Side-chain requirements for an antibody against a periplasmic heavy metal sensor

The antibody Fv studied here covers a helical surface of a periplasmic heavy metal sensor, where methionine, leucine and isoleucine side chains lie among glutamines and charged residues. All structures and binding effects described are computed, and none is measured.

Target sequence: MKRYLIILLLFGASSLVTFAQRHHGKHDFDPAKFKAEMEQFITTEACLTPQEASQFFPLFNEMLRKERALFDQISTLQRVKPATEQGCAEAVRTRDMIEIQIKELQQQYHNRFLKLLPACKVYDALRAQHRFHRQMFKREVCKNRK

Starting Fv: VH: QVQLQESGPGLVAPSQSLSITCTVSGFSLTNKEVNWVRQPPGKGLEWLGMIFRDGAGNYNSALKSRLSISKDNSKSQVFLKMNSLHTDDTARYYCARSNLLILAYWGQGTTLTVSS VL: DIVLTQSPASLSASVGETVTITCRASGNIRNILAWYQQKQGKSPQLLVYYGEFLQDGVPSRFSGSGSGTQYSLKINSLQPEDFGSYYCQHLRLFPYTFGGGTKLEIK

A model of the two together, with the target as the first chain:
């Protein structure tokens, strides 16, 4: 259960669009509202000043847009199983290549965050992002039980 | 600092084989993919293929029957080999390193002329 | 294979003008698209990646936009150093094909 939420937290808006598509019959997902709620939550939890927030979130959102591009590639590879052993091996190599690039991208941005903010605020901001997505997942699961 | 440099024979006769070497520095071939690209004189860029970190390759479909890419991680070298050369294989050949699914680092290229 | 069609193939413009180059993909490339500048006799230089992000050191007069199958490179207020050839490339699915190029010449 929680592994699915952790994956959603790592993939940003692209993962959220996929999650919302599963619940299409009720209400369309609003990426702008989700983004605004996430920024408010992170700001509160990491105690960001207005100046810190104004420097951090443009960069943080840039990271999320790039992650989305890479995550969409992984989603494409998973849609259709290749017909051959060679095709399957290539798909595995390509998935691993992209996942490593996602982690390298995250590291590049985390290093930039550490230059903008005190390290403990960066730690808290990243932890808050994870916690926010976990809270959003819990809300959706509770709705579906009703 | 990331650097790539191509070296090759310069002039080769038709029907013979090509071997071009890309020597890299500033990164390990176990950590990054390398691509090959060519450009015929006065024409556009053509992607030839890529080598994965484990040494497997993916190739341009029109050329895959004649083309292989290999590497030696300990020597920091990537090799482009092409058989059965035609005069229209005359081009400048580049190696380029992938970064975040983009070709951010390019060698200066080496010219191959295929002529009698 | 995904084919990239660049337009125009050739373009003449004056210093100070704004130009737009387009790249149309035969299939959805989900913003995994790069733009390169190549000056005569030189290696390609990355300008834009993932359709919109500027490579470090690229002037802000360059901008990329688009989604799905339609992408554009815009150059505001052309400078003398901007003349040369421009290529798009997708890296969505193998093979990682290039567009046919756009030659930008001084008028």
């Amino acid at each position: 259960m929680k592994r699915y939420l952790i994956i959603l937290l790592l993939f940003g808006a692209s993962s959220l669009v996929t999650f919302a598509q599963r619940h299409h019959g009720k209400h369309d997902f609003d990426p702008a509202k989700f983004k605004a709620e996430m920024e408010q939550f992170i700001t509160t939890e990491a105690c960001l000043t207005p100046q810190e927030a104004s420097q951090f979130f443009p960069l943080f959102n840039e990271m999320l847009r790039k992650e989305r591009a890479l995550f969409d590639q992984i989603s494409t590879l998973q849609r259709v199983k290749p017909a051959t052993e060679q095709g399957c091996a290539e798909a595995v190599r390509t998935r691993d290549m992209i996942e490593i690039q996602i982690k390298e991208l995250q590291q590049q941005y985390h290093n930039r965050f550490l230059k903008l903010l005190p390290a403990c605020k960066v730690y808290d901001a990243l932890r808050a992002q994870h916690r926010f997505h976990r809270q959003m997942f819990k809300r959706e699961v509770c709705k579906n039980r009703k | 600092q990331v650097q790539l440099q191509e070296s090759g024979p310069g002039l080769v006769a038709p029907s013979q084989s090509l071997s071009i070497t890309c020597t890299v520095s500033g990164f390990s071939l176990t950590n990054k993919e390398v691509n090959w690209v060519r450009q015929p004189p006065g024409k556009g860029l053509e992607w030839l293929g890529m080598i994965f970190r484990d040494g497997a390759g993916n190739y341009n479909s029109a050329l895959k029957s004649r083309l292989s890419i290999s590497k030696d991680n300990s020597k920091s070298q990537v090799f482009l080999k092409m058989n059965s050369l035609h005069t229209d294989d005359t081009a400048r050949y580049y190696c380029a390193r992938s970064n975040l699914l983009i070709l951010a680092y390019w060698g200066q290229g080496t010219t191959l002329t295929v002529s009698s | 294979d995904i084919v990239l069609t660049q337009s125009p193939a050739s373009l003449s413009a004056s210093v100070g003008e704004t130009v737009t180059i387009t790249c149309r993909a035969s299939g959805n490339i989900r913003n995994i698209l790069a733009w390169y500048q190549q000056k005569q006799g030189k290696s390609p230089q990355l300008l834009v990646y993932y359709g919109e992000f500027l490579q470090d050191g690229v002037p802000s007069r360059f901008s990329g936009s688009g989604s799905g199958t339609q992408y554009s490179l815009k150059i505001n207020s052309l400078q003398p150093e901007d003349f040369g050839s421009y290529y798009c490339q997708h890296l969505r699915l193998f093979p990682y094909t290039f567009g046919g190029g756009t030659k930008l010449e001084i008028k």

Numbering is sequential along each chain. Initially, the heavy-chain loops mainly cover the target from Glu90 to Leu105, and the light-chain loops from Glu62 to Thr76. Each variant is made from, and compared with, the best design so far, called the reference.

The first variant combines heavy-chain F52Q and L100E. Phe52 rests against target Arg93 and Met97, and Leu100 against target Leu105. The predicted effect on binding is a large reduction. No reliable pose emerges, but replacing two hydrophobic contacts with polar groups plausibly makes burial costly.

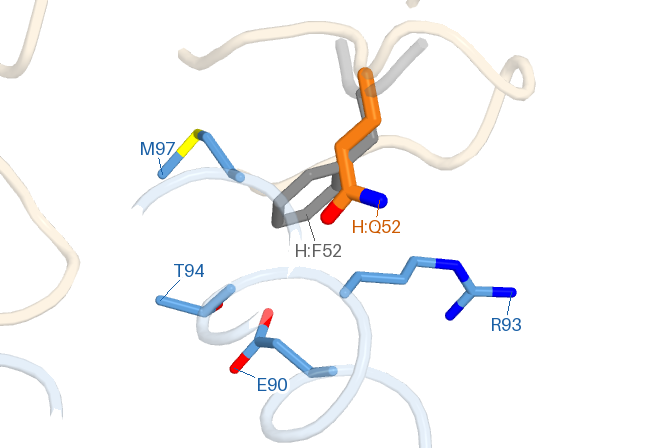
Heavy-chain F52Q overlaid on the reference pose, with the old side chain gray, the new one orange, and target Glu90, Arg93, Thr94 and Met97 blue. In every panel, a dashed line is a polar contact in that particular model; the text follows the consensus of the predictions, so the two can differ.

Heavy-chain N58Y and L101F come with light-chain F94L. Asn58 hydrogen-bonds to target Glu90, Leu101 contacts target Leu70, Gln73, Met97 and Gln101, and Phe94 grazes target Glu90 and Thr94. The set appears to impair predicted binding. The pose is too uncertain to suggest a cause.

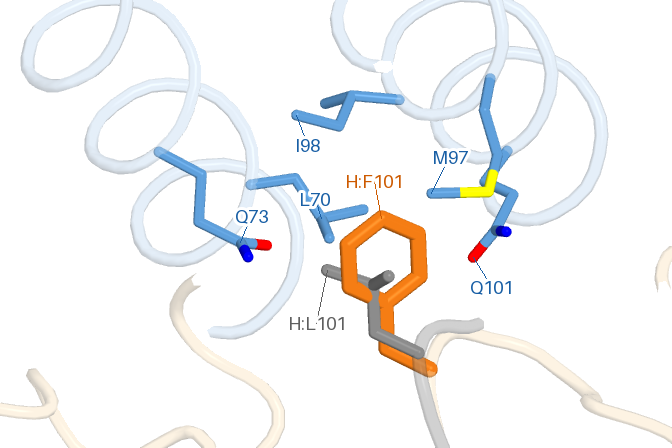
Heavy-chain L101F with target Leu70, Gln73, Met97 and Gln101.

Heavy-chain L100I alters the contact with target Leu105, while light-chain F53Y alters a ring lying against target Glu62, Arg65 and Lys66. When the pair is modeled, the complex is greatly destabilized. Without a dependable pose, so large a response to conservative changes remains unexplained.

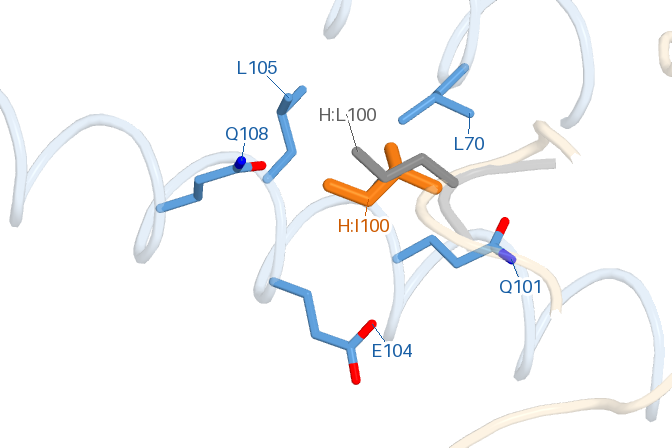
Heavy-chain L100I with target Gln101, Glu104, Leu105 and Gln108.

Heavy-chain F52V shrinks the residue covering target Arg93 and Met97, and light-chain R30T replaces an arginine touching target Asp72, near Arg79. Together they are a major setback for predicted binding. The Fv cannot be placed reliably, though loss of the aromatic surface may contribute.

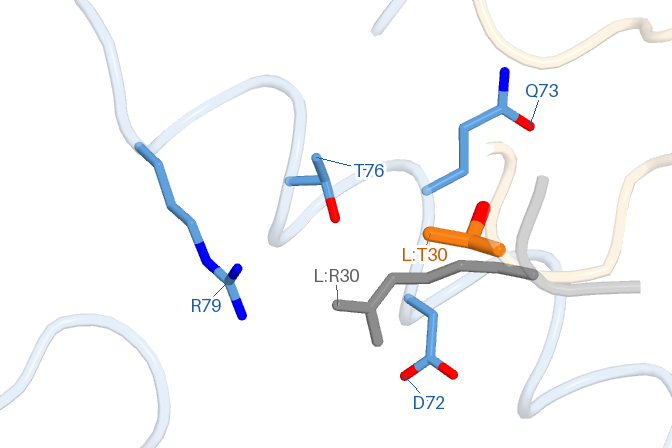
Light-chain R30T with target Asp72, Gln73, Thr76 and Arg79.

Light-chain R92F changes a CDR-L3 arginine that contacts and hydrogen-bonds to target Gln73 and Thr76, also near target Arg79. With it in place, predicted binding is much stronger, and this variant becomes the reference. Phe92 keeps the packing and the backbone bond to Gln73, while heavy-chain Leu101 gains contact with target Ile98. Covering this patch without a repelling positive charge probably outweighs the lost side-chain hydrogen bonds.

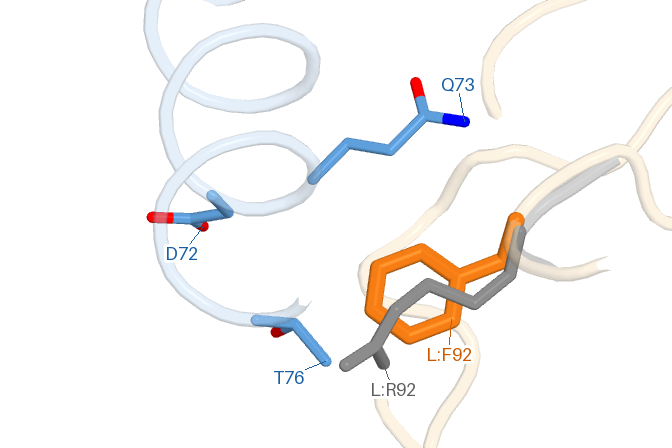
Light-chain R92F with target Asp72, Gln73 and Thr76.

Heavy-chain A56G, N58S and L101M alter residues touching, respectively, target Arg93, Glu90 and the patch of Leu70, Met97, Ile98 and Gln101. Their computed effect is neutral, and the reference stands. Gly56 nearly loses Arg93, Ser58 still bonds to Glu90, and Met101 loses Ile98. A backbone bond to target Gln101 shifts from heavy-chain Leu100 to Met101, so small gains and losses may cancel.

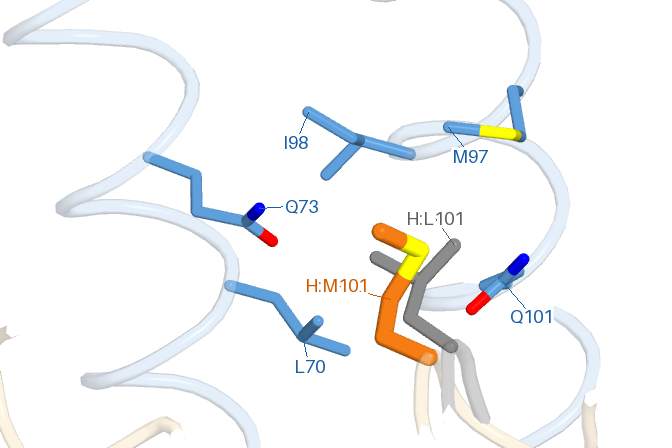
Heavy-chain L101M with target Leu70, Met97, Ile98 and Gln101.

Heavy-chain L101M, on that same patch, is next paired with light-chain R30G, which removes the side chain touching target Asp72. The pair appears to improve predicted binding, and both changes are carried forward. Met101 lies against target Leu70, Met97 and Gln101, while Gly30 only brushes target Ala69. A flexible methionine may fit better, or shedding positive charge may help; neither change is isolated.

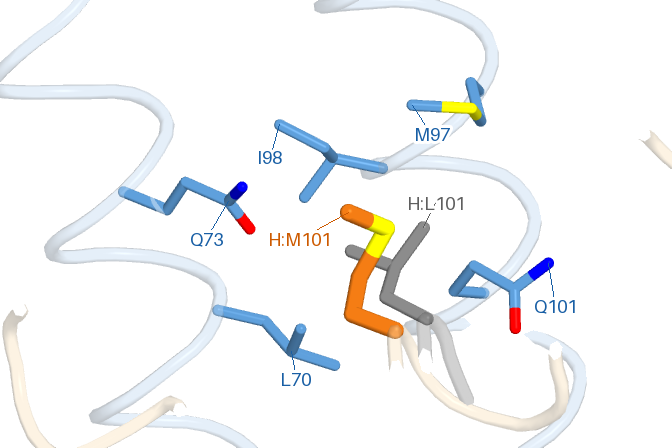
Heavy-chain L101M with target Leu70, Gln73, Met97 and Gln101.

Heavy-chain D54W replaces the salt-bridge partner of target Arg93, and light-chain F92Y adds a hydroxyl to the ring on target Gln73 and Thr76. The modeled complex is destabilized. Trp54 spreads over target Arg93, Asp96, Met97 and Ile100, and Tyr92 hydrogen-bonds to target Asp72 and Thr76. These additions may not repay the lost salt bridge and the rearranged packing of heavy-chain Phe52 and Arg53.

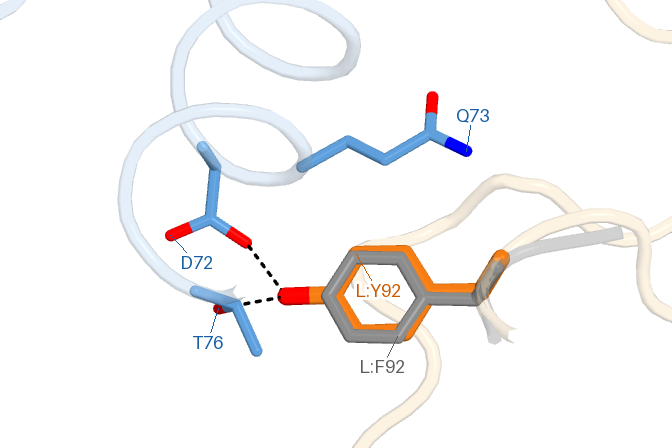
Light-chain F92Y with target Asp72, Gln73 and Thr76.

Heavy-chain E33A and R53G trim residues resting on target Met97 and Ile100, while light-chain L93F enlarges one skimming target Thr76 and Leu77. In this binder, the combination is a predicted setback. Phe93 now lies against both its neighbors, but Ala33 scarcely reaches Met97 and Gly53 makes no lasting contact. The heavy-chain losses probably dominate.

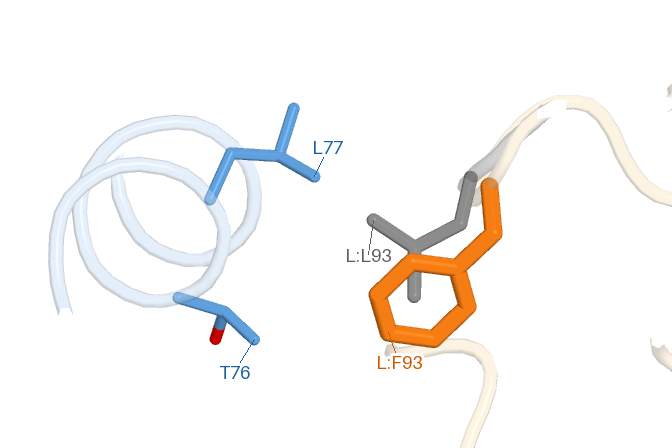
Light-chain L93F with target Thr76 and Leu77.

Heavy-chain F52V joins light-chain F92N and F94Q. Phe52 covers target Glu90, Arg93 and Met97, Phe92 covers target Gln73 and Thr76, and Phe94 meets Glu90. With these changes, predicted binding is weaker than for the reference. Val52 retains only Met97, Asn92 only its backbone bond, and Gln94 no persistent contact. Nearby heavy-chain contacts with Arg93 and Glu90 also lapse, suggesting that the rings collectively support the surrounding interface.

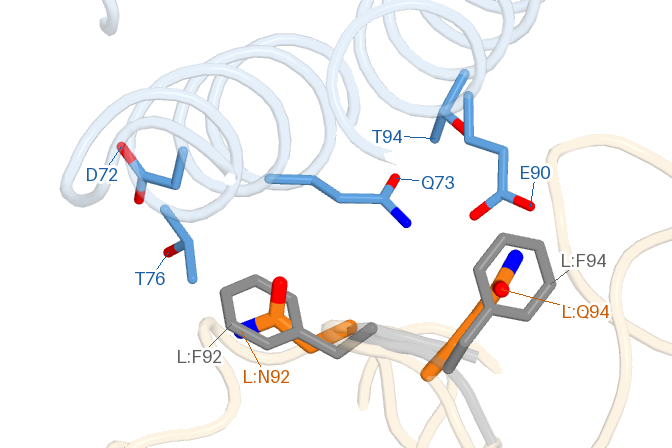
Light-chain F92N and F94Q with target Gln73, Thr76, Glu90 and Thr94.

Heavy-chain L100E accompanies light-chain F92T. Leu100 touches target Leu105 and bonds through its backbone to target Gln101, while Phe92 covers target Gln73 and Thr76. The effect on computed binding is a large reduction. Glu100 makes only glancing contacts, and Thr92 keeps just the backbone bond. Lost nonpolar packing on both chains is the likely cause, perhaps compounded by a carboxylate near target Glu104.

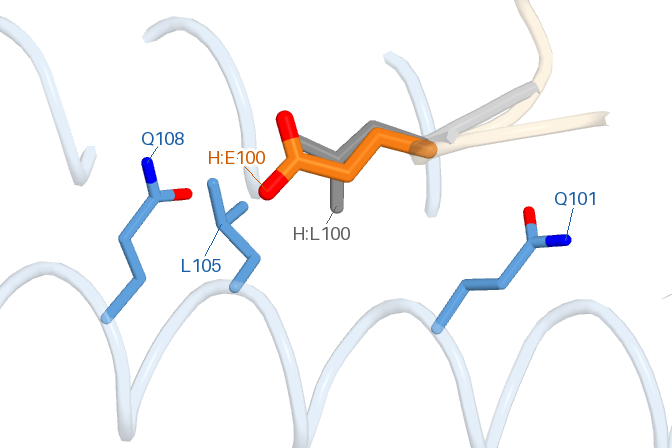
Heavy-chain L100E with target Gln101, Leu105 and Gln108.

Heavy-chain N58R alone replaces the hydrogen-bond partner of target Glu90. It appears to leave predicted binding unchanged and is not retained. Arg58 forms a salt bridge with Glu90 and lies against it, but heavy-chain Phe52 and light-chain Phe94 lose contact with that glutamate, possibly offsetting the gain.

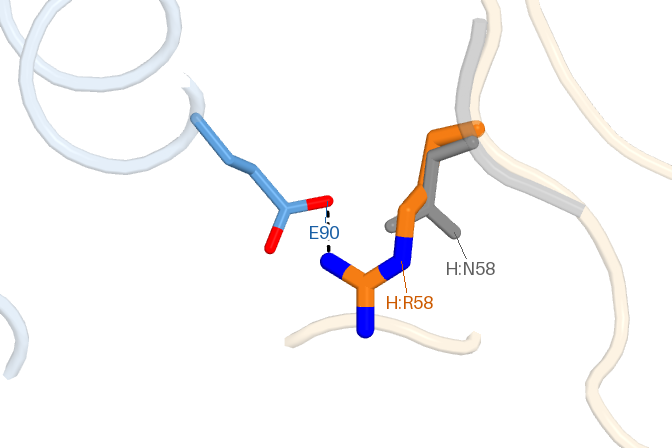
Heavy-chain N58R with target Glu90.

Light-chain Y50F removes the hydroxyl from a ring lying on target Lys66 and Leu70. When it is modeled, the complex is essentially unaffected, and the reference stays. Phe50 keeps both contacts, which suggests that the ring does the work here.

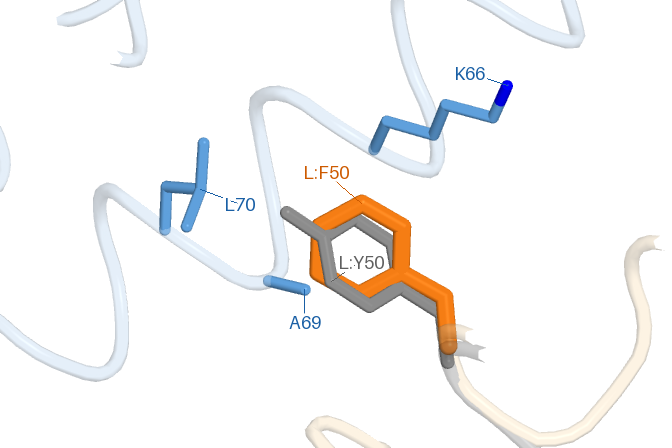
Light-chain Y50F with target Lys66, Ala69 and Leu70.

Heavy-chain N58R and light-chain Y50F, at the contacts with target Glu90, Lys66 and Leu70, now join heavy-chain S98L, at a CDR-H3 serine with no stable target contact. Together they are a predicted improvement, and all three enter the reference. Leu98 reaches target Met97, Arg58 pairs with Glu90, and Phe50 adds target Ala69. Heavy-chain Leu100 and Met101 also extend their contacts. Since the other two changes are neutral singly, added hydrophobic packing by Leu98 is the likeliest explanation, although it may depend on them.

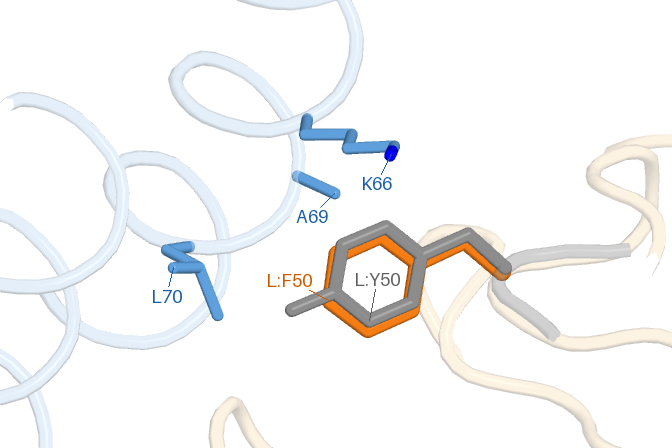
Light-chain Y50F beside target Lys66, Ala69 and Leu70.

Heavy-chain M50L and L100I are combined with light-chain F53Y. Met50 touches target Met97; Leu100, target Gln101, Glu104 and Leu105; and Phe53, target Glu62, Arg65 and Lys66. Predicted binding is about the same as for the reference, which is kept. Leu50 largely withdraws, Ile100 trades Gln101 for target Gln108, and Tyr53 hydrogen-bonds to Arg65. The latter two changes fare very poorly in the starting design, so their effect seems to depend on context.

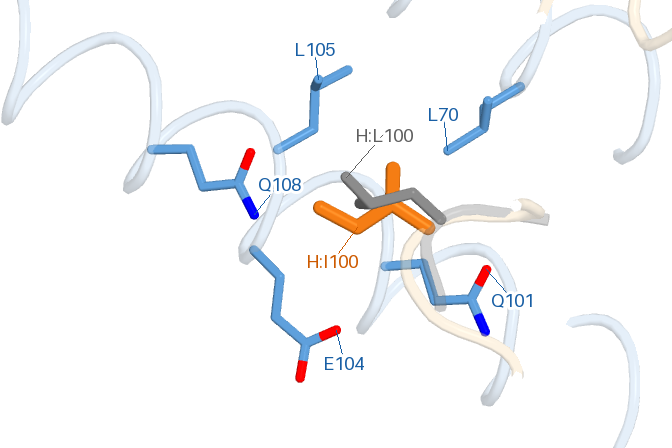
Heavy-chain L100I beside target Gln101, Glu104, Leu105 and Gln108.

Heavy-chain R53M and D54S come with light-chain G30I. Arg53 rests on target Ile100, Asp54 forms the salt bridge to target Arg93, and Gly30 grazes target Ala69. The predicted effect is a large reduction in binding. No trustworthy pose results, leaving the lost charge pair and crowding at light-chain position 30 as conjectures.

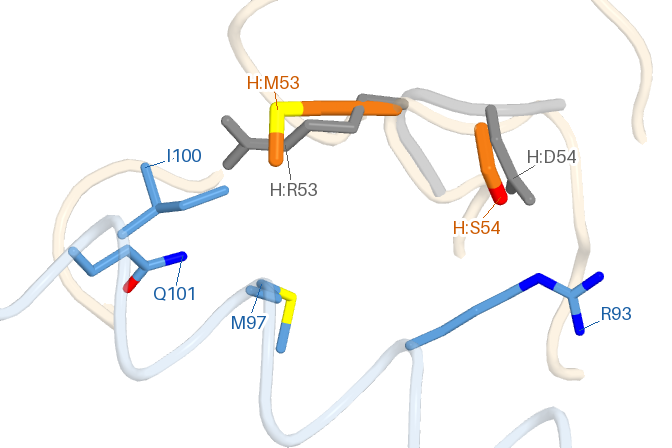
Heavy-chain R53M and D54S overlaid on the reference pose, with target Arg93, Met97, Ile100 and Gln101.

Light-chain E52D shortens a glutamate that lies along target Arg65 and forms a salt bridge with it. The change appears to have no appreciable effect on predicted binding and is not adopted. Asp52 keeps the bridge but loses the packing, suggesting that side-chain length matters little here.

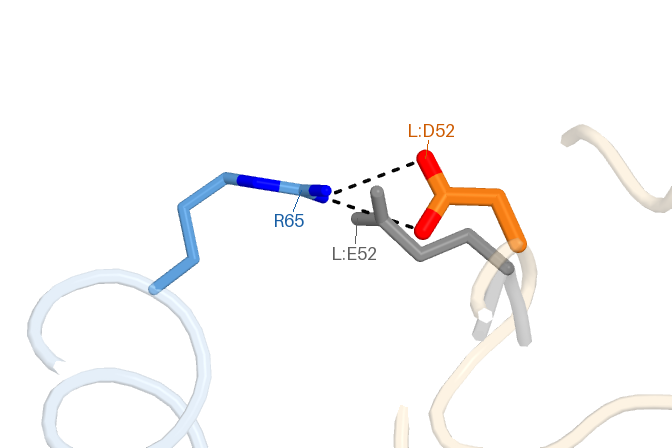
Light-chain E52D with target Arg65.

The best design overall carries heavy-chain N58R, S98L and L101M with light-chain R30G, Y50F and R92F. It is predicted to bind far better than the starting Fv, through a confidently modeled interface.

Final Fv: VH: QVQLQESGPGLVAPSQSLSITCTVSGFSLTNKEVNWVRQPPGKGLEWLGMIFRDGAGRYNSALKSRLSISKDNSKSQVFLKMNSLHTDDTARYYCARLNLMILAYWGQGTTLTVSS VL: DIVLTQSPASLSASVGETVTITCRASGNIGNILAWYQQKQGKSPQLLVYFGEFLQDGVPSRFSGSGSGTQYSLKINSLQPEDFGSYYCQHLFLFPYTFGGGTKLEIK

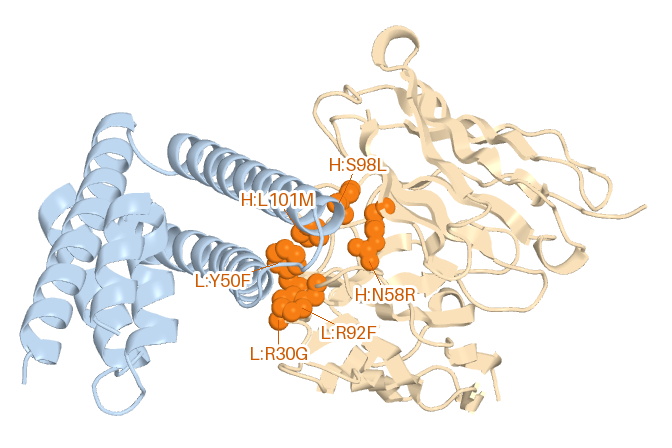
The final complex, with the target pale blue, the binder pale orange and side chains that differ from the start as orange spheres.

Against this target, the predictions favor aliphatic side chains at heavy-chain positions 98, 100 and 101, covering target Leu70, Met97 and Leu105 while the loop backbone bonds to target Gln101. They most clearly favor phenylalanine at light-chain position 92, over target Gln73 and Thr76. The preferred designs also keep heavy-chain Phe52 and Asp54 at target Arg93, and heavy-chain Glu33 and Arg53 against target Met97 and Ile100, although this evidence comes from combined changes.

There is more latitude at heavy-chain position 58, which accepts different polar partners for target Glu90, at light-chain position 50, which takes phenylalanine or tyrosine, and at light-chain position 52, which takes either acid. The predictions argue against positive charge near target Arg79, glutamate at heavy-chain position 100, and exchanging interface rings for small or polar side chains. Nor do they reward added bulk in variants that give up an established salt bridge or the packing on target Ile100.